# Fitting a nanobody to a single-stranded DNA-binding protein

The surface this nanobody covers is a patch of β-strands bordered by loops, where arginines and acidic side chains lie among a few aromatic rings. It belongs to a single-stranded DNA-binding protein from Acidimicrobiales, and the sequence used may be just one domain. Every structure and outcome here comes from computation, and none from a binding experiment.

Target: MNVVMLVGEVTDRPFRPGNGARTVVKIKTKGAGGTPDHFEFDAFGQPGEFGARLFVGDVIAITGRLEDRTYTEGGEQVTELRIVAQFIELVTRAGDRAGRHGSQGGGDRTEPVHHDAD

Starting nanobody: QVQLQESGGGLVQAGGSLRLSCAASGNLDGIFFSGWYRQAPGKERELVAGITRDGGTYYADSVKGRFTISRDNAKNTVYLQMNSLKPEDTAVYYCAVEKPVGRNSYDDEVYWGQGTQVTVSS

Backbone model:
Amino acid sequence: MNVVMLVGEVTDRPFRPGNGARTVVKIKTKGAGGTPDHFEFDAFGQPGEFGARLFVGDVIAITGRLEDRTYTEGGEQVTELRIVAQFIELVTRAGDRAGRHGSQGGGDRTEPVHHDAD
Amino acid sequence: QVQLQESGGGLVQAGGSLRLSCAASGNLDGIFFSGWYRQAPGKERELVAGITRDGGTYYADSVKGRFTISRDNAKNTVYLQMNSLKPEDTAVYYCAVEKPVGRNSYDDEVYWGQGTQVTVSS
């Protein structure tokens, strides 16, 4: 079984390297004792499109998997881990605070749909 | 360095089928995404189908149920089976792969093929 589940706050503008299919998203989570941990994950397809529309400060939940990430540095092969999101859900939109949130009956939503990677 | 060689394009009547192939060579370590894009005249390039390292597949809504992406790891080749072709599928089709190039994943690169023309006549 290879499953990752995280809830975190987006820390950086999501990015699509080389205008490819991969969306890179960075989040911070609360670790034990309240010290945040920082994670980066990739998303493809519909999760990738959804991820590309996220804002700094959005709180999201992800379900995904671990993959290795291999590249050459200084003539040597380096292998690291990466997180690949299969599902991304918006938990709290940045800017949705109690005052403004209480005055709106419905918000504009542009990303209500989440899809599995096939 | 990754080199991609596309083949299988051509002229076909509406309702017909084509199979595109993309053979990859060079340094293929770490490829995490392979896909087919298309670009029709006057339109932006769009992802048609993609396959991730674990075998997850993605399709544009316009081709879902008609196109199938697959991969033969022994031959380092990615295929696009295109069935029930329509005149609106007419485009140049490009193979692309994505791989790491260094520690900063923001610098990862997309490698593109030269493209193969698919023309669907009515």

Numbering runs sequentially along each chain, without an antibody scheme. All mutations are in the nanobody, and each candidate is compared with the parent, the best design up to that point.

At the start, the binder's CDR1 loop rests against the target's Phe44 and CDR2 reaches Arg65 and Asp68. CDR3 spreads from the target's Phe15 across Arg22 to Arg69 and Tyr71.

## The loop around Ala21 and the face beneath CDR3

The first candidate, F33W/E98R, is predicted to be very harmful. In the parent, binder Phe33 lies against the target's Ala21 and Phe44, while binder Glu98 hydrogen-bonds to the Ala21 backbone. The mutant cannot be placed reliably, so its contacts are unknown. A larger ring may crowd this spot, or the new positive charge may sit badly near the target's Arg22.

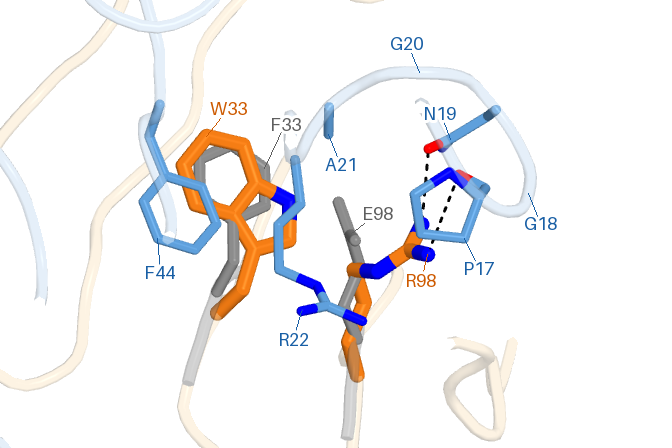
E98R and F33W near the target's Ala21, Arg22 and Phe44, with old side chains in gray, new ones in orange and target residues in blue. Throughout, dashed lines are the polar contacts of just the one model drawn; the discussion ignores those that don't recur across predictions.

For P100E/Y106W, the predicted effect is negative. Binder Glu100 forms salt bridges with the target's Arg69 and Arg82 but gives up the proline's contact with Tyr71. Binder Trp106 keeps the target's Phe15 and loses Val24 and Lys26. The new charge pairs may not make up for the lost packing, or for the stiffness proline gives a loop.

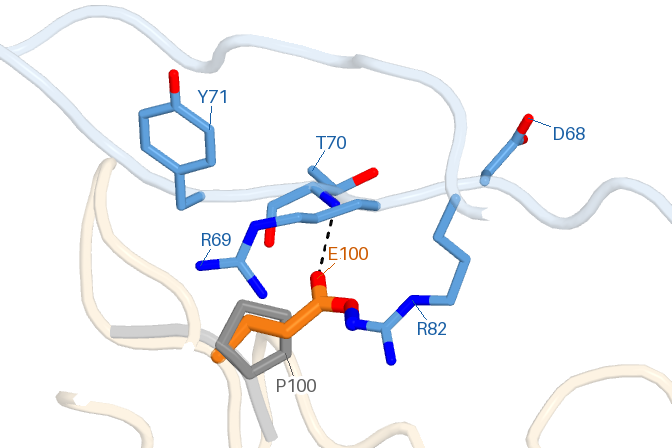
P100E beside the target's Arg69, Thr70, Tyr71 and Arg82.

R53G/S105G is predicted to be harmless, though with no gain to displace the parent. The binder loses the salt bridge from Arg53 to target Asp68 and the hydrogen bonds from Ser105 to target Arg22 and Glu40. Its pose shifts, and new contacts may compensate, including a hydrogen bond from binder Thr52 to target Glu67.

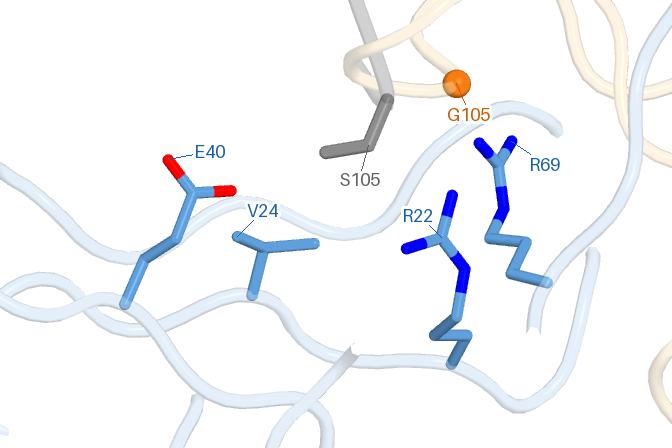
S105G among the target's Arg22, Val24, Glu40 and Arg69.

## The arginines at 22, 69 and 82

The predicted effect of F32Q/D108M is strongly negative, and no dependable pose emerges. The parent sets binder Phe32 against the target's Arg22, Phe44 and Arg82, and pairs binder Asp108 with target Arg22 and Arg69. This candidate removes both a ring and a complementary charge from the same cluster, and either loss could be responsible.

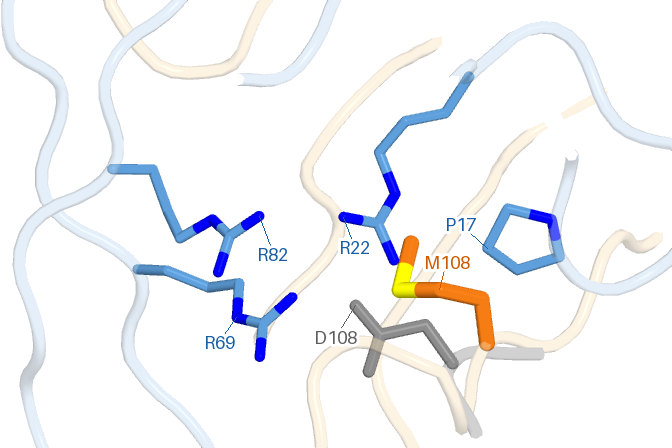
D108M near the target's Arg22, Arg69 and Arg82.

Y106E/D108Y comes out neutral in the prediction and is not kept. Binder Tyr108 lies against the target's Arg22 and Arg69 in place of the salt bridges, plausibly because aromatic rings pair well with arginine's flat, charged end. Binder Glu106 only grazes target Pro17, abandoning Phe15, Val24 and Lys26. The acid at 108 is therefore replaceable, which casts more suspicion on F32Q in the previous candidate.

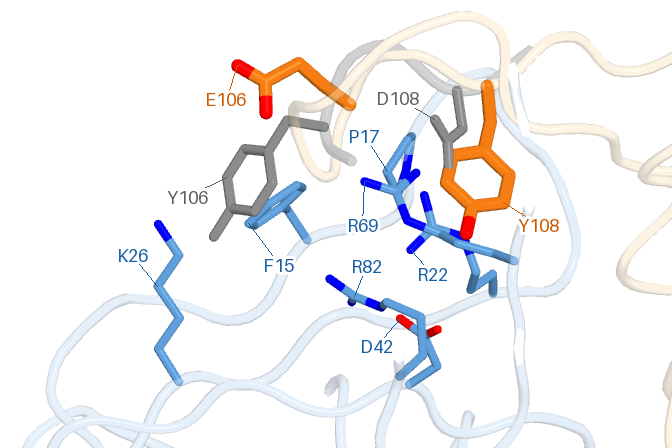
D108Y and Y106E with the target's Phe15, Pro17, Arg22, Lys26 and Arg69.

S105V/V110G is also predicted to be harmless, leaving the parent in place. Binder Val105 exchanges the serine's hydrogen bonds for packing against the target's Arg69 and Arg82. Binder Gly110 lets go of target Gly18, and binder Glu98 loses its bond to the Ala21 backbone, with no apparent net cost.

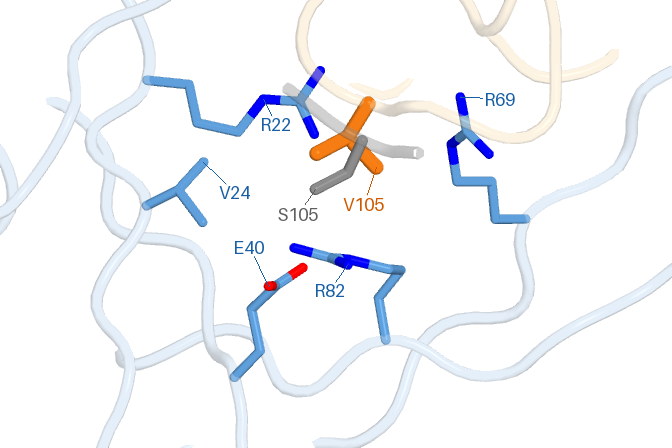
S105V with the target's Arg22, Glu40, Arg69 and Arg82.

F32Y/N104Q is predicted to be helpful and becomes the parent. Binder Tyr32 keeps the phenylalanine's neighbors on the target, adds Arg69 and hydrogen-bonds to Asp42. Tyrosine seems well suited here, offering a ring to the arginines and a hydroxyl to the acid. Binder Gln104, like the asparagine before it, barely reaches the target. That points toward Tyr32, although the mutations are not tested separately and CDR2 also gains contacts with target Glu67.

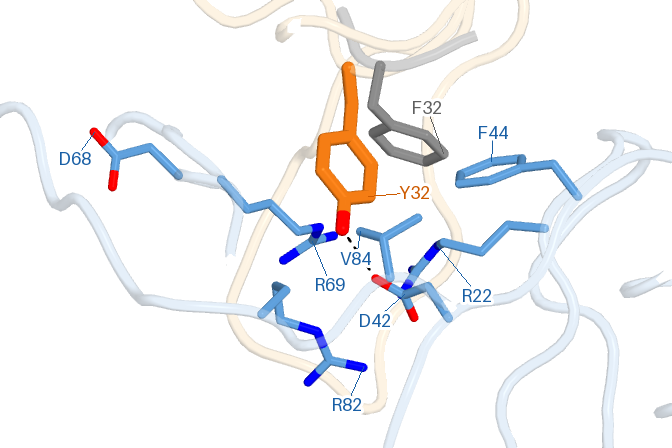
F32Y among the target's Arg22, Asp42, Phe44, Arg69 and Arg82.

## The strand from Arg65 to Tyr71

With D54G/G56T, the predicted effect is positive, and both mutations are carried forward. Binder Asp54 sits close to the like charge of target Glu67. Glycine removes that likely repulsion while its backbone hydrogen-bonds to both Arg65 and Glu67. At binder position 56, where glycine hardly makes contact, threonine bonds to those same target residues and rests on Val84. Either change could account for the gain.

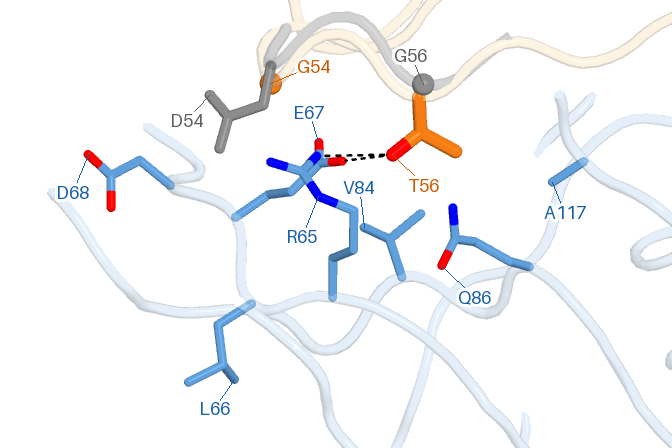
D54G and G56T beside the target's Arg65, Glu67 and Val84.

T57L/P100I is predicted to be severely harmful. Binder Thr57 hydrogen-bonds to Asp118 at the very end of the target chain, whereas leucine finds no lasting partner. Binder Ile100 keeps the proline's contacts with target Arg69 and Tyr71, yet binder Tyr32 loses Asp42 and Arg82. Replacing the proline may disturb the neighboring loops, but the loss of the threonine could matter too.

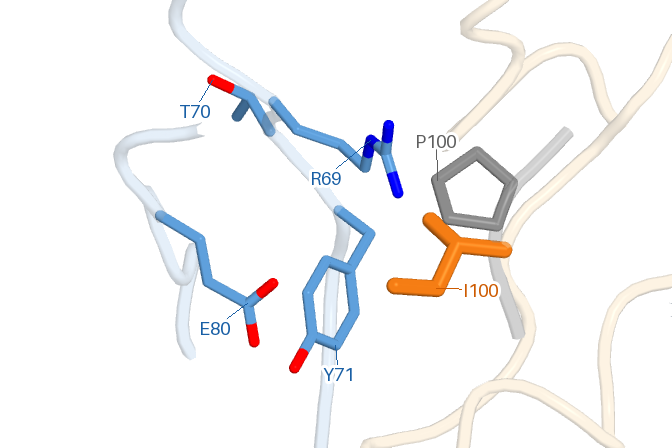
P100I next to the target's Arg69, Thr70 and Tyr71.

## Around Phe44 and Asp42

The prediction for F33Y/Y106G is essentially unchanged, so the parent stays. Binder Tyr33 meets the target's Ala21 and Phe44 just as phenylalanine does, and its hydroxyl finds no hydrogen bond to the target. Binder Tyr106 only brushes target Pro17 in this parent, so glycine has little to give up.

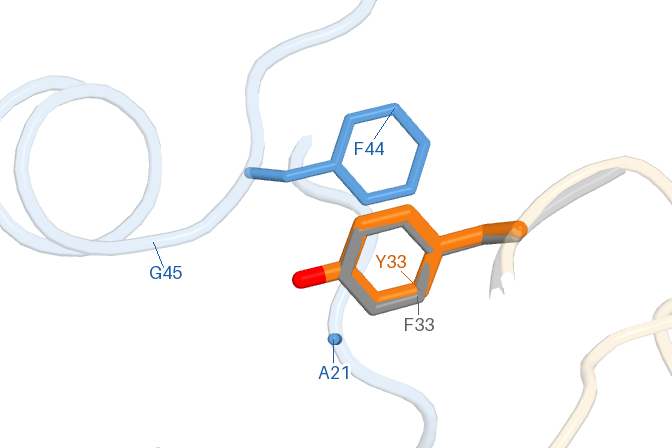
F33Y against the target's Ala21 and Phe44.

Y32P/G55R has a large negative predicted effect. Binder Pro32 retains just a faint touch on target Arg69, losing the bond to Asp42 and the packing against Arg22, Phe44 and Arg82. Binder Arg55 makes no stable contact, where glycine skims target Arg65 and Glu67. The missing ring is the likelier cause, though arginine could also strain the CDR2 turn.

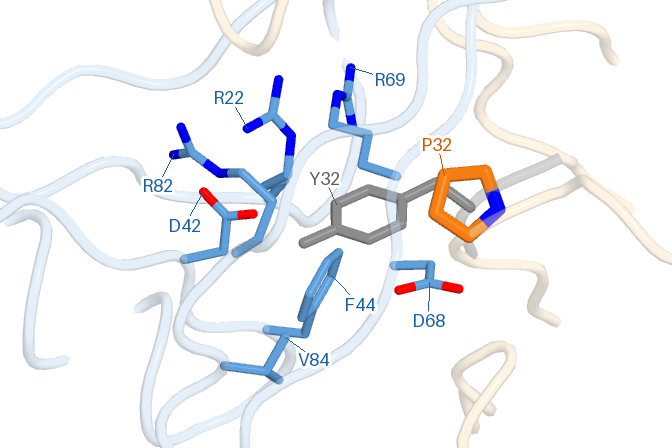
Y32P with the target's Arg22, Asp42, Phe44, Arg69 and Arg82.

R53F/E98V is predicted to be harmless but is not adopted. Binder Phe53 drops the salt bridge to target Asp68 and gains no steady partner, while binder Val98 loses the hydrogen bond to the Ala21 backbone. Both links look dispensable, although new contacts from binder Asp29 to target Tyr71 and Thr72 may offset their loss.

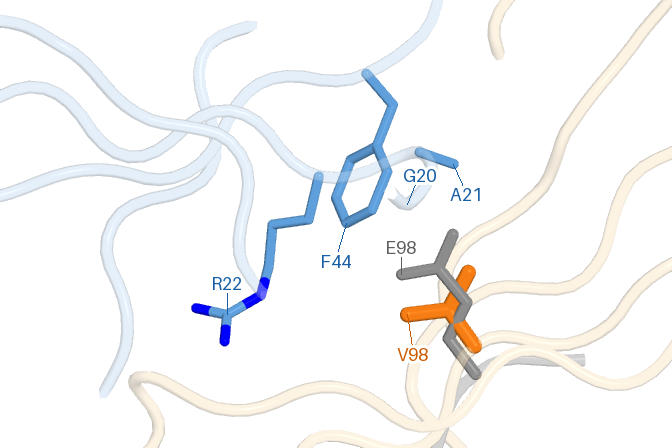
E98V near the target's Gly20, Ala21 and Arg22.

## Where CDR3 and CDR2 meet the strands

Q104S/D107G is predicted to be helpful and takes over as the parent. Binder Gln104 has no persistent contact in the outgoing parent. Serine hydrogen-bonds through its backbone to the target's Arg22 and Glu80, and it both bonds to and lies against Arg82. Binder Gly107, like the aspartate, stays at the fringe near target Pro17, while the backbone of binder Tyr106 gains a bond to Arg22. A shorter side chain and a more flexible neighbor may together let CDR3 settle closer.

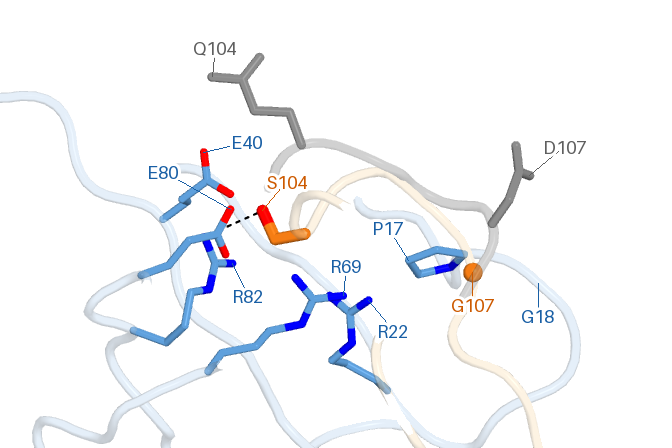
Q104S and D107G with the target's Pro17, Arg22, Glu80 and Arg82.

The predicted effect of R53N/Y58V is neutral, and the parent is retained. The binder again manages without the salt bridge to target Asp68. Binder Val58 loses the tyrosine's hydrogen bond to the backbone of target Ala85, but still covers Phe44 and Pro47 and adds Gly45. Nonpolar contact may be all this position needs.

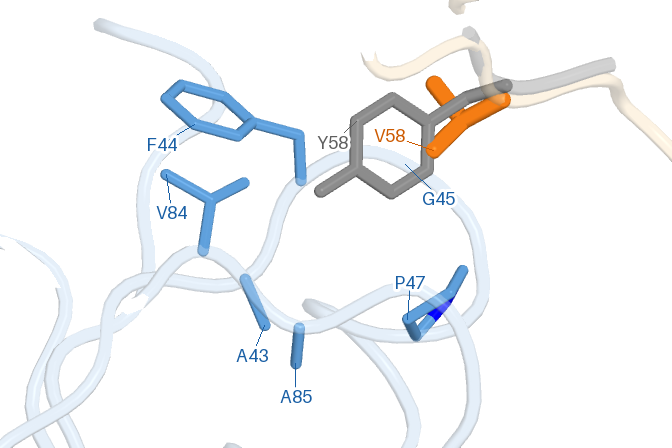
Y58V beside the target's Phe44, Gly45, Pro47 and Ala85.

T52V/Y58N is predicted to be harmful. Binder Val52 has much the same shape as threonine and touches the target's Phe44, Glu67 and Val84, but it has no hydroxyl to bond with Glu67. Binder Asn58 keeps target Phe44 and reaches Ala117, losing Pro47 and the Ala85 bond. Since valine at 58 does without that bond, the likelier costs are an unpartnered Glu67 and a polar group on a nonpolar patch.

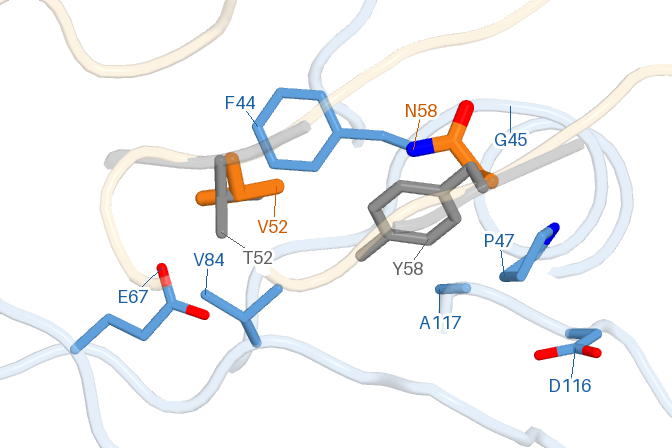
Y58N and T52V with the target's Phe44, Pro47, Glu67 and Val84.

For V101T/S104N, the predicted effect is negative. Binder position 101 stays in loose contact with the target's Tyr71 and Thr72. Binder Asn104 keeps the backbone bond to target Arg22 but loses Glu80 and Arg82, and binder Tyr106 loses its own bond to Arg22. With asparagine and glutamine both making fewer contacts, serine's small size appears useful, although V101T may share in the decline.

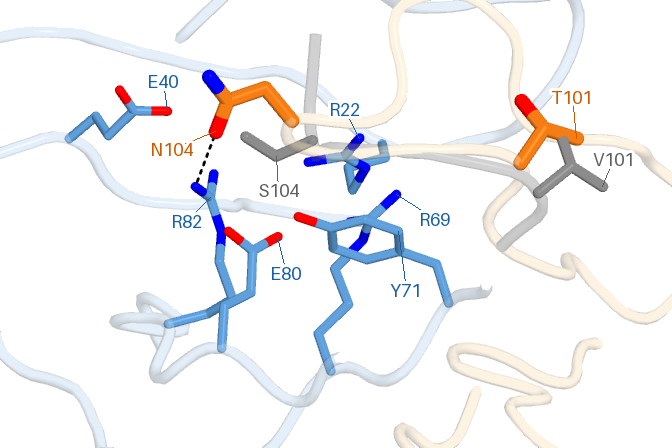
S104N and V101T with the target's Arg22, Tyr71, Glu80 and Arg82.

## The assembled interface

The best design overall comes from the Q104S/D107G candidate and differs from the start by F32Y/D54G/G56T/N104S/D107G. It is predicted to be far better than the starting nanobody, with a confidently modelled interface.

Final nanobody: QVQLQESGGGLVQAGGSLRLSCAASGNLDGIYFSGWYRQAPGKERELVAGITRGGTTYYADSVKGRFTISRDNAKNTVYLQMNSLKPEDTAVYYCAVEKPVGRSSYGDEVYWGQGTQVTVSS

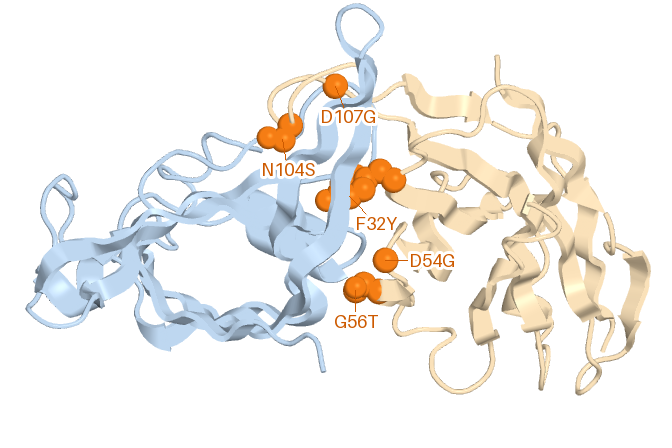
The final complex, with the target in pale blue, the binder in pale orange and side chains that differ from the start as orange spheres.

## What this target wants

The predictions favor an aromatic ring at binder position 32, ideally tyrosine, which can lie among the target's Arg22, Phe44, Arg69 and Arg82 while bonding to Asp42. Along the target's Arg65 and Glu67, they favor small, uncharged binder residues: threonine at 52 and 56, and glycine at 54. Near the target's Ala21, Phe44 and Pro47, phenylalanine or tyrosine suits binder position 33, and tyrosine or valine suits 58.

In CDR3, the favored pattern is proline at 100, serine at 104 and glycine at 107, with backbone hydrogen bonds reaching the target's Arg22, Arg69 and Glu80. Binder Asp108 complements the arginines, though tyrosine is tolerated in an earlier parent. The side chains at binder positions 53, 105 and 106 appear more negotiable.

The predictions argue against removing the ring at 32, replacing Pro100, enlarging Ser104, stripping the hydroxyl from 52 or 57, and placing an acid beside target Glu67. Tryptophan at 33, arginine at 55 or 98 and asparagine at 58 also call for caution. Each of these warnings rests on paired mutations, so the case against any single change remains an inference.